The target is the YprB ribonuclease H-like domain-containing protein: MKKYEAYLDIETTGLSPIYSDITVIGIYLENKEESILIQLIGKEITSYNLLYIIEKVHTIYTYNGSRFDLPFIHSKLGIDLEKHVLHEDLMYRCWERGLYGGLKKVEEKLGIERKLKEVNGRIAVILWYRYTKHNDYNALNLLLEYNREDVMNLKTLREKLYGF

The starting binder is a nanobody, numbered sequentially along its chain: QGQLVESGGGLVQPGGSLRLSCADAGSSYTAVVVGWYRQAPGKERELVARILFGGDTYYADFVKGRFTISRDNAKSTLYLQMNSLKPEDTAMYYCAKSYSLSFSGGIVYWGQGTRVTVSA

Here is the predicted structure of the unmutated complex.
Amino acid sequence: MKKYEAYLDIETTGLSPIYSDITVIGIYLENKEESILIQLIGKEITSYNLLYIIEKVHTIYTYNGSRFDLPFIHSKLGIDLEKHVLHEDLMYRCWERGLYGGLKKVEEKLGIERKLKEVNGRIAVILWYRYTKHNDYNALNLLLEYNREDVMNLKTLREKLYGF
Amino acid sequence: QGQLVESGGGLVQPGGSLRLSCADAGSSYTAVVVGWYRQAPGKERELVARILFGGDTYYADFVKGRFTISRDNAKSTLYLQMNSLKPEDTAMYYCAKSYSLSFSGGIVYWGQGTRVTVSA
């Protein structure tokens, strides 16, 4: 039985799944009773682990996940998420409301705060390298904070788009 | 990520019971895995029990049915009911959480611990 709405965002080592890997899958689950954050990291990113989580989810929400996150997951794990769960890509909901320019620009227009202004996709790759090559757990923590902020901002974005 | 605060430790006779509590104050969401570790003097910290979201539990072999882990989502509180306590259960007990599916997959966040003493 599907019990949760979920917000999903991935971190990768690059934009192409042919030359790159998924480093983090962040999933924030919620219903009326509870809210749960999951971050699958490195070798925990398996089809078994992802399906274990998704089997409990009614709808996943992403930003630009139709063109990035979902195809990337499909390429690396062999899972077509839309065959398992409903998907709403909030980027298109933003476009319908005249909100363009990418997630960070939309956040600015809607007054959604972003604390980690110095971290971006390029820095996220560097943080992953420092963790995997040098056992830099502070780098891992910062990467995980970045992913958490992206995931939690999807929840805030949905709330602002729908007025609740 | 909030702060884990344990309570419920104390001095108890062999065969007695204690209920440990762990509050996760300051976090607006729960971790996907939560659990209890213990560390006796001069020993390494060891897993006692853990629970995953969805309710899947694990107990170390030495527990042998004496302890029960549980979670109260309404209070954001993790519990460890310890029965039939033995002197070898004497240790500092630590609450732990992770946002990875296991304590070995990412960063583990620790409480400060609560002392349990089982005196013969």

All structures and effects on binding described here are a prediction model's estimates, presumably reasonable but not measured.

What happens with S28N, a replacement in the binder's CDR1 loop?

Predicted binding is essentially unchanged, and the starting design remains the parent, the design on which the next candidate is built. Ser28 only grazes the target's Ser35, and the somewhat larger asparagine does no more than that.

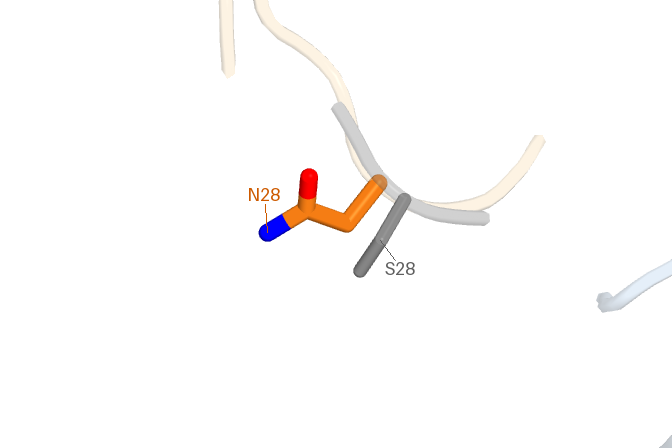
S28N is shown with the old side chain in gray and the new one in orange; target residues, blue in close-ups, are too distant to be drawn here. Each close-up shows one of several predicted models, with close polar atoms joined by dashes; some don't hold up in repeat predictions, and the text doesn't count them.

How does I107P, in CDR3, compare with the parent?

It is a better predicted binder and becomes the new parent. Ile107 rests against Leu140, Asn141 and Leu144 on a target helix. Proline keeps both leucines but gives up Asn141, which also loses its hydrogen bond to the binder's Tyr109. Meanwhile, the binder's framework residue Asn73 settles against the target's Glu34. The compact, nonpolar ring seems sufficient to cover the leucines, and it may also stiffen the loop.

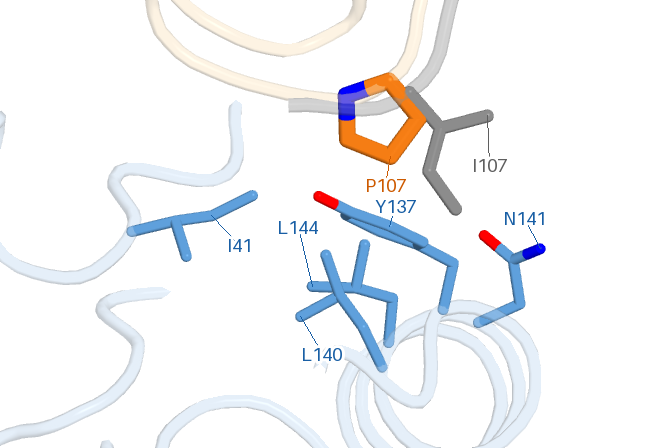
I107P is shown with target residues Ile41, Tyr137, Leu140, Asn141 and Leu144.

What does tryptophan do at the same position, in P107W?

The result is a large predicted loss, so proline stays. Trp107 leaves the target's Leu140 and Leu144 and lies against its Tyr137 instead. New contacts appear elsewhere, including hydrogen bonds from the binder's Ser100 and Tyr109 to the target's Glu44 and Asn141, respectively, but they do not compensate. The indole is probably too bulky for the spot beside the leucines.

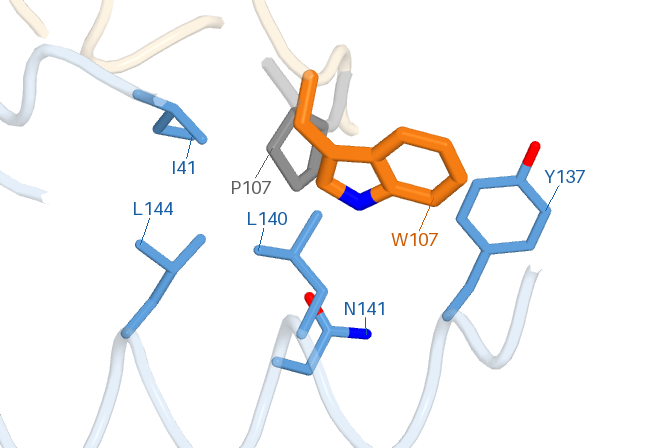
P107W appears beside the target's Tyr137, Leu140, Asn141 and Leu144.

What follows from S100Y, which puts an aromatic ring earlier in CDR3?

This candidate is far inferior by the score and is set aside. Ser100 makes only glancing contact with the target's Gln39 and Glu44, whereas tyrosine presses against Gln39 and Ile41. The added contact does not explain the loss, though a large ring might strain the loop where the binder's neighbouring Tyr99 pairs with the target's backbone.

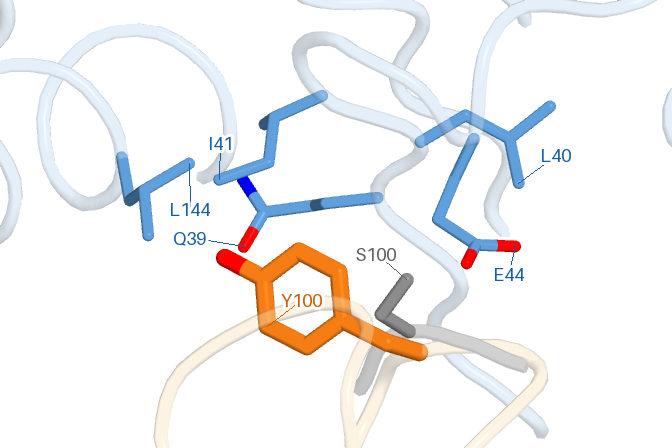
S100Y is drawn with target residues Gln39, Leu40, Ile41, Glu44 and Leu144.

How does the binder respond to L101D, one residue further along?

The replacement is expected to reduce affinity sharply and is not kept. Leu101 sits among the target's Leu40, Asn49, Tyr52 and Ile53, a largely hydrophobic patch where a strand meets a helix. With aspartate, the binder cannot be placed reliably, so its new contacts are unknown. A likely cause is the cost of taking a charged group out of water and setting it against nonpolar side chains.

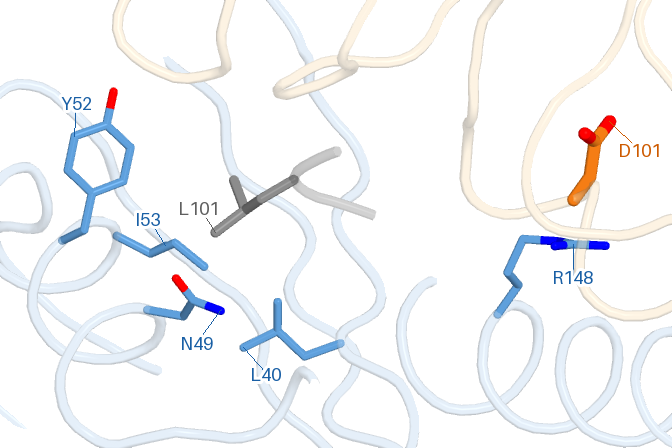
The L101D candidate is laid onto the parent's pose, near the target's Leu40, Asn49, Tyr52 and Ile53.

What is the effect of Y99F, which removes a hydroxyl from CDR3?

The candidate is about level with the parent by the score, and tyrosine is retained. Either ring lies against the target's Leu37, and the backbone hydrogen bonding to its Gln39 persists. The binder's Asn73 stops packing against the target's Glu34, at no evident cost. The hydroxyl appears to contribute little.

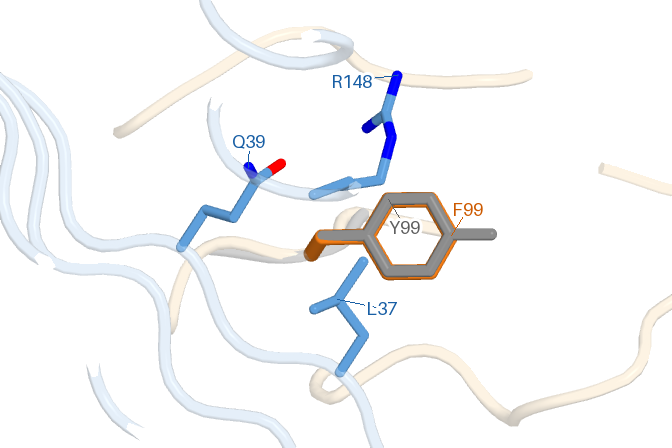
Y99F is shown with the target's Leu37, Gln39 and Arg148.

What comes of shortening a CDR1 side chain with V32A?

This is a predicted gain, and the candidate takes over as parent. Alanine touches the target's Ile38 just as valine does, so the differences lie around it. The binder's Phe53 now reaches the target's Ile53, the binder's Leu101 reaches Ile38, and the backbone of the binder's Ser28 forms a hydrogen bond to the target's Ser35. A smaller residue plausibly lets the surrounding loops settle closer to the target.

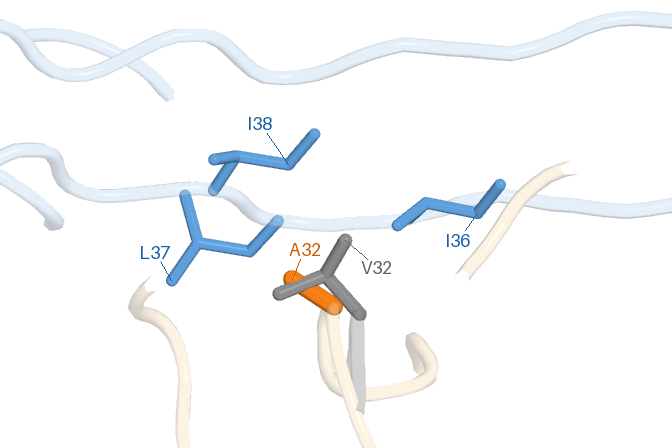
V32A faces target residues Ile36, Leu37 and Ile38.

How does G105S, in CDR3, fare?

Expected affinity hardly moves, so the parent keeps its glycine. Gly105 just brushes the target's Ile41 and Glu44, while serine makes fuller contact with Glu44. The binder's Ser100 and the backbone of its Leu101 also gain hydrogen bonds to Glu44, and Ser100 bonds to the backbone of the target's Gln39. These polar contacts may do little more than replace bonds to water.

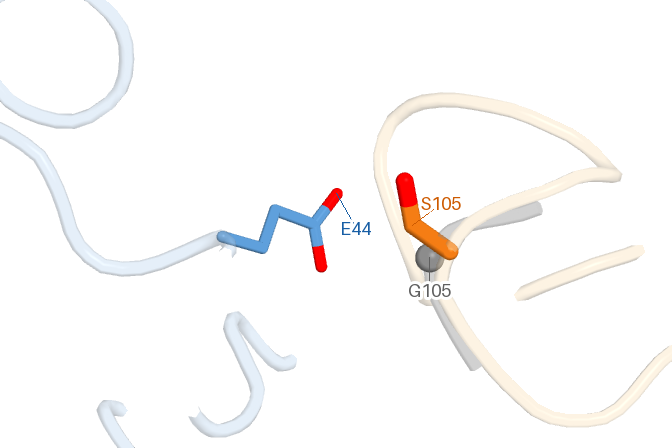
G105S is drawn next to the target's Glu44.

What if position 32 takes a longer side chain, as in A32L?

The candidate is a much poorer predicted binder, and alanine stays. Leu32 still meets the target's Ile38, but the binder's Leu101 loses its hold on both Ile38 and Ile53. With alanine ahead of valine and leucine far behind alanine, the likely reading is that space is tight and bulk here keeps Leu101 from seating fully.

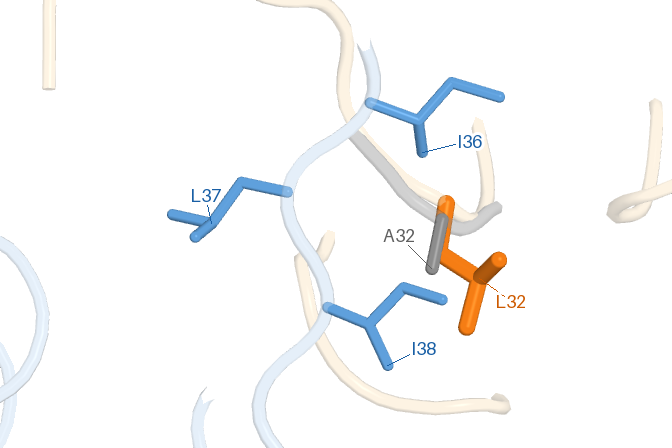
A32L is shown against the target's Ile36, Leu37 and Ile38.

What does exchanging leucine for its isomer do, in L101I?

There is no appreciable predicted gain or loss, and Leu101 is retained. Isoleucine keeps the target's Leu40 and Asn49 while letting go of Ile38 and Ile53. A hydrophobic side chain of this size seems to matter more than its exact branching. This also suggests that losing those same contacts is not the whole explanation for A32L.

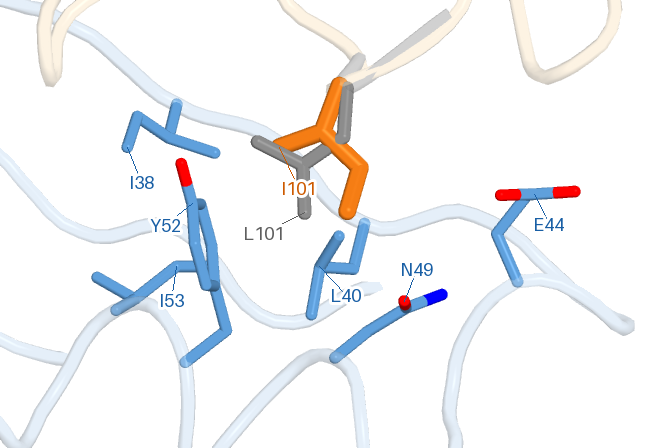
L101I appears among target residues Ile38, Leu40, Asn49, Tyr52 and Ile53.

And what does the same exchange do in CDR2, as L52I?

Predicted binding stays about the same, leaving the parent in place. The binder's Leu52 leans on the target's Tyr52, whereas isoleucine finds no lasting contact. The hydrogen bond between the binder's Tyr109 and the target's Asn141 returns. Either the lost contact is minor or the changes offset each other.

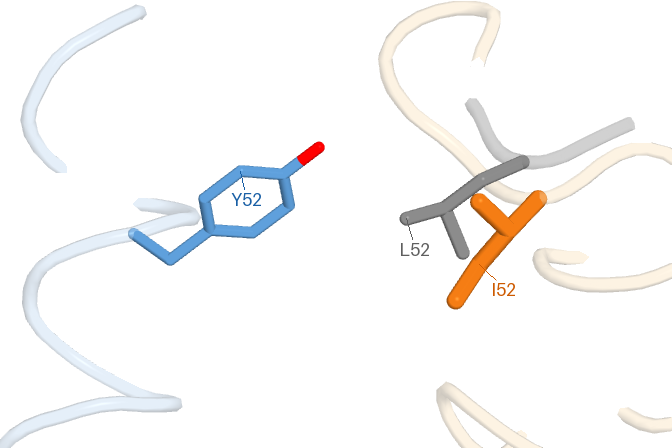
The binder's L52I replacement is shown with the target's Tyr52.

What happens when T30V swaps a hydroxyl for a methyl group in CDR1?

By the score it is roughly a tie, and threonine stays. The Thr30 side chain forms a hydrogen bond to the backbone of the target's Ser35. Valine trades this for nonpolar contact with the target's Ile36, and the bond from the binder's Ser28 to Ser35 also disappears. Both residues keep the backbone pairing with the target's Ser35 and Leu37, which is probably this position's main contribution.

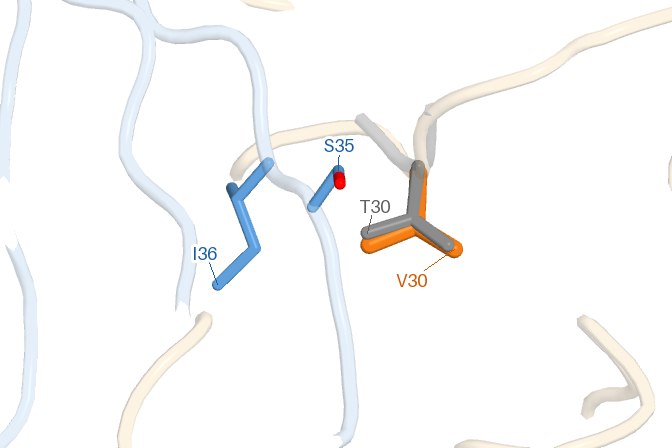
T30V is drawn with target residues Ser35 and Ile36.

How does the smaller valine compare with leucine in CDR2, in L52V?

It is a comparable predicted binder and is not carried forward. Like isoleucine, valine loses steady contact with the target's Tyr52. Elsewhere, the binder's Tyr99 meets the target's Arg148, and the binder's Tyr109 bonds to the target's Asn141. Position 52 appears tolerant, at least among these aliphatic residues.

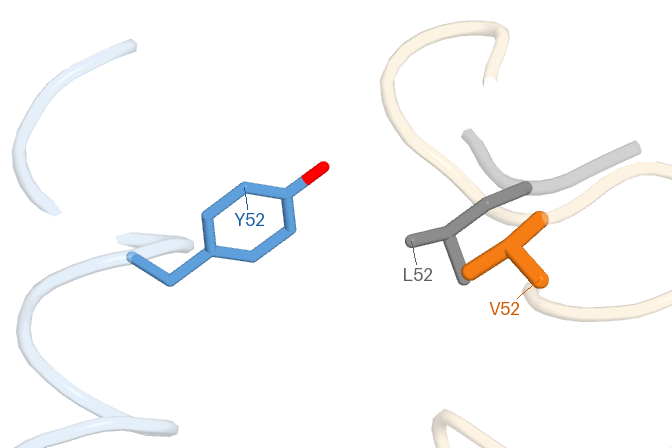
The binder's L52V replacement appears beside the target's Tyr52.

What is the outcome of F53D, at the next CDR2 position?

It brings a large predicted loss and is dropped. Phe53 spans Ile36 and Ile38 on a target strand and Tyr52, Ile53 and Lys56 on a target helix. Aspartate holds on to none of them, the binder shifts its pose, and its Thr30 side chain loses the bond to the target's Ser35. A short, charged group presumably cannot stand in for a ring on this mostly nonpolar surface.

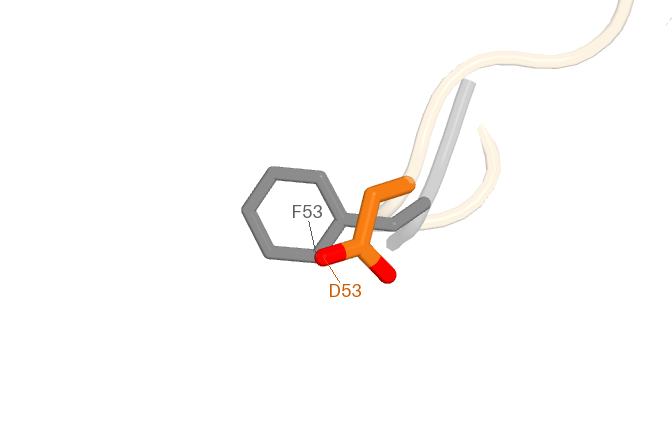
F53D is shown with the parent laid onto the new pose, and no target residue is near enough to be drawn.

What about a long, positively charged side chain there, with F53R?

This candidate is far inferior by the score, so Phe53 remains. No dependable pose emerges, and arginine's contacts cannot be compared with the ring's contacts across the target's strand and helix. Since both charges fare badly, the site probably calls for hydrophobic bulk. Repulsion from the target's Lys56 could add to arginine's difficulty.

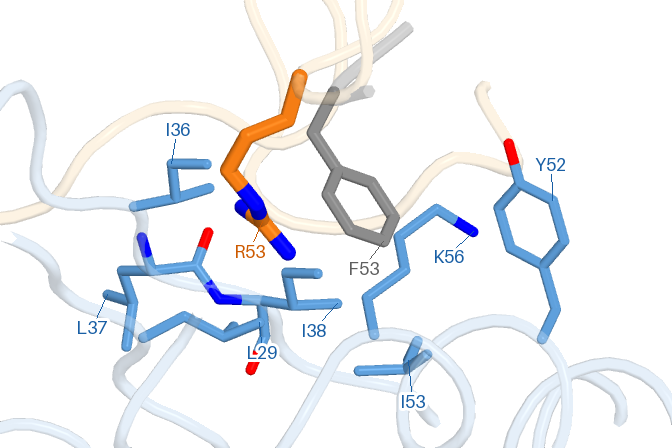
The F53R candidate is laid onto the parent's pose, among the target's Leu29, Ile36, Ile38, Tyr52, Ile53 and Lys56.

What does V34M, in CDR1, do?

It is expected to enhance affinity, and the candidate becomes the parent. Neither valine nor methionine has a steady contact with the target, so the effect is presumably indirect. The binder's Thr30 now packs against the target's Ile36 and the binder's Asp56 against the target's Tyr52, while Ser28 and the Thr30 side chain give up their bonds to the target's Ser35. Methionine may alter packing within the nanobody and so adjust its loops, but the contacts do not establish this.

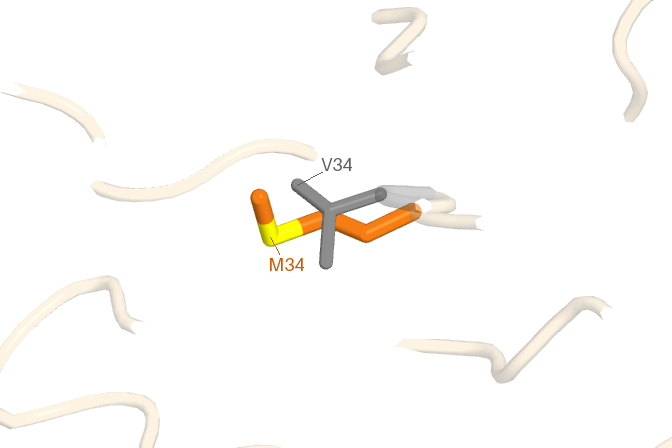
V34M is shown with no target residue close enough to be drawn.

How does an uncharged polar residue fare in CDR3, with L101N?

The candidate is a far poorer predicted binder, and leucine is kept. Asn101 abandons the target's Ile38, Leu40, Asn49 and Ile53 for Gln39, lying against it and hydrogen bonding to its backbone. CDR2 loosens too: Phe53 loses the target's Lys56, and Asp56 loses both its packing and its hydrogen bond with the target's Tyr52. Taken with the aspartate and isoleucine results, this suggests that position 101 needs to be hydrophobic, and that merely avoiding charge is not enough.

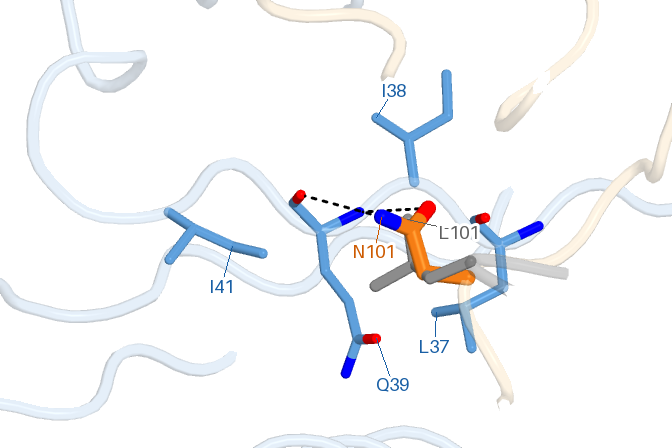
L101N is shown with the parent laid onto the new pose, near the target's Leu37, Ile38, Gln39 and Ile41.

Which design comes out best overall?

It is the one carrying I107P, V32A and V34M, a far better predicted binder than the starting nanobody, with a confidently modelled interface. Its sequence is: QGQLVESGGGLVQPGGSLRLSCADAGSSYTAAVMGWYRQAPGKERELVARILFGGDTYYADFVKGRFTISRDNAKSTLYLQMNSLKPEDTAMYYCAKSYSLSFSGGPVYWGQGTRVTVSA

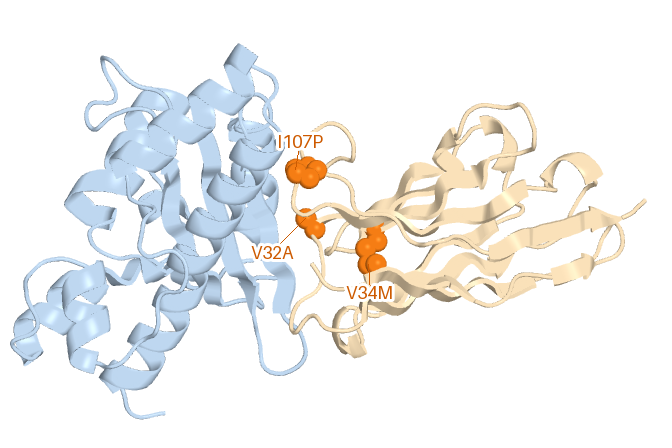
The final complex has the target in pale blue and the binder in pale orange, with the side chains from V32A, V34M and I107P as orange spheres.

What does this target want from a binder?

The predictions favor backbone pairing along the target strand from Ser35 to Gln39, supplied by the binder's Thr30 and Tyr99, with aromatic rings at binder positions 29 and 99 lying against the target's Leu37. They also favor hydrophobic anchors between that strand and the target helix running from Asn49 to Lys56: phenylalanine at binder position 53, and leucine or isoleucine at 101.

Around these anchors, the modelled preference is for a small alanine at 32, a compact proline at 107 against the target's Leu140 and Leu144, and methionine at 34 away from direct contact. Binder positions 28, 30, 52, 99 and 105 tolerate the modest replacements tried.

The predictions argue against charge at 53, charged or polar side chains at 101, and bulky ones at 32, 100 or 107. Extra hydrogen bonds are no guarantee of a predicted gain here, where a close, uncrowded hydrophobic fit appears to count for more.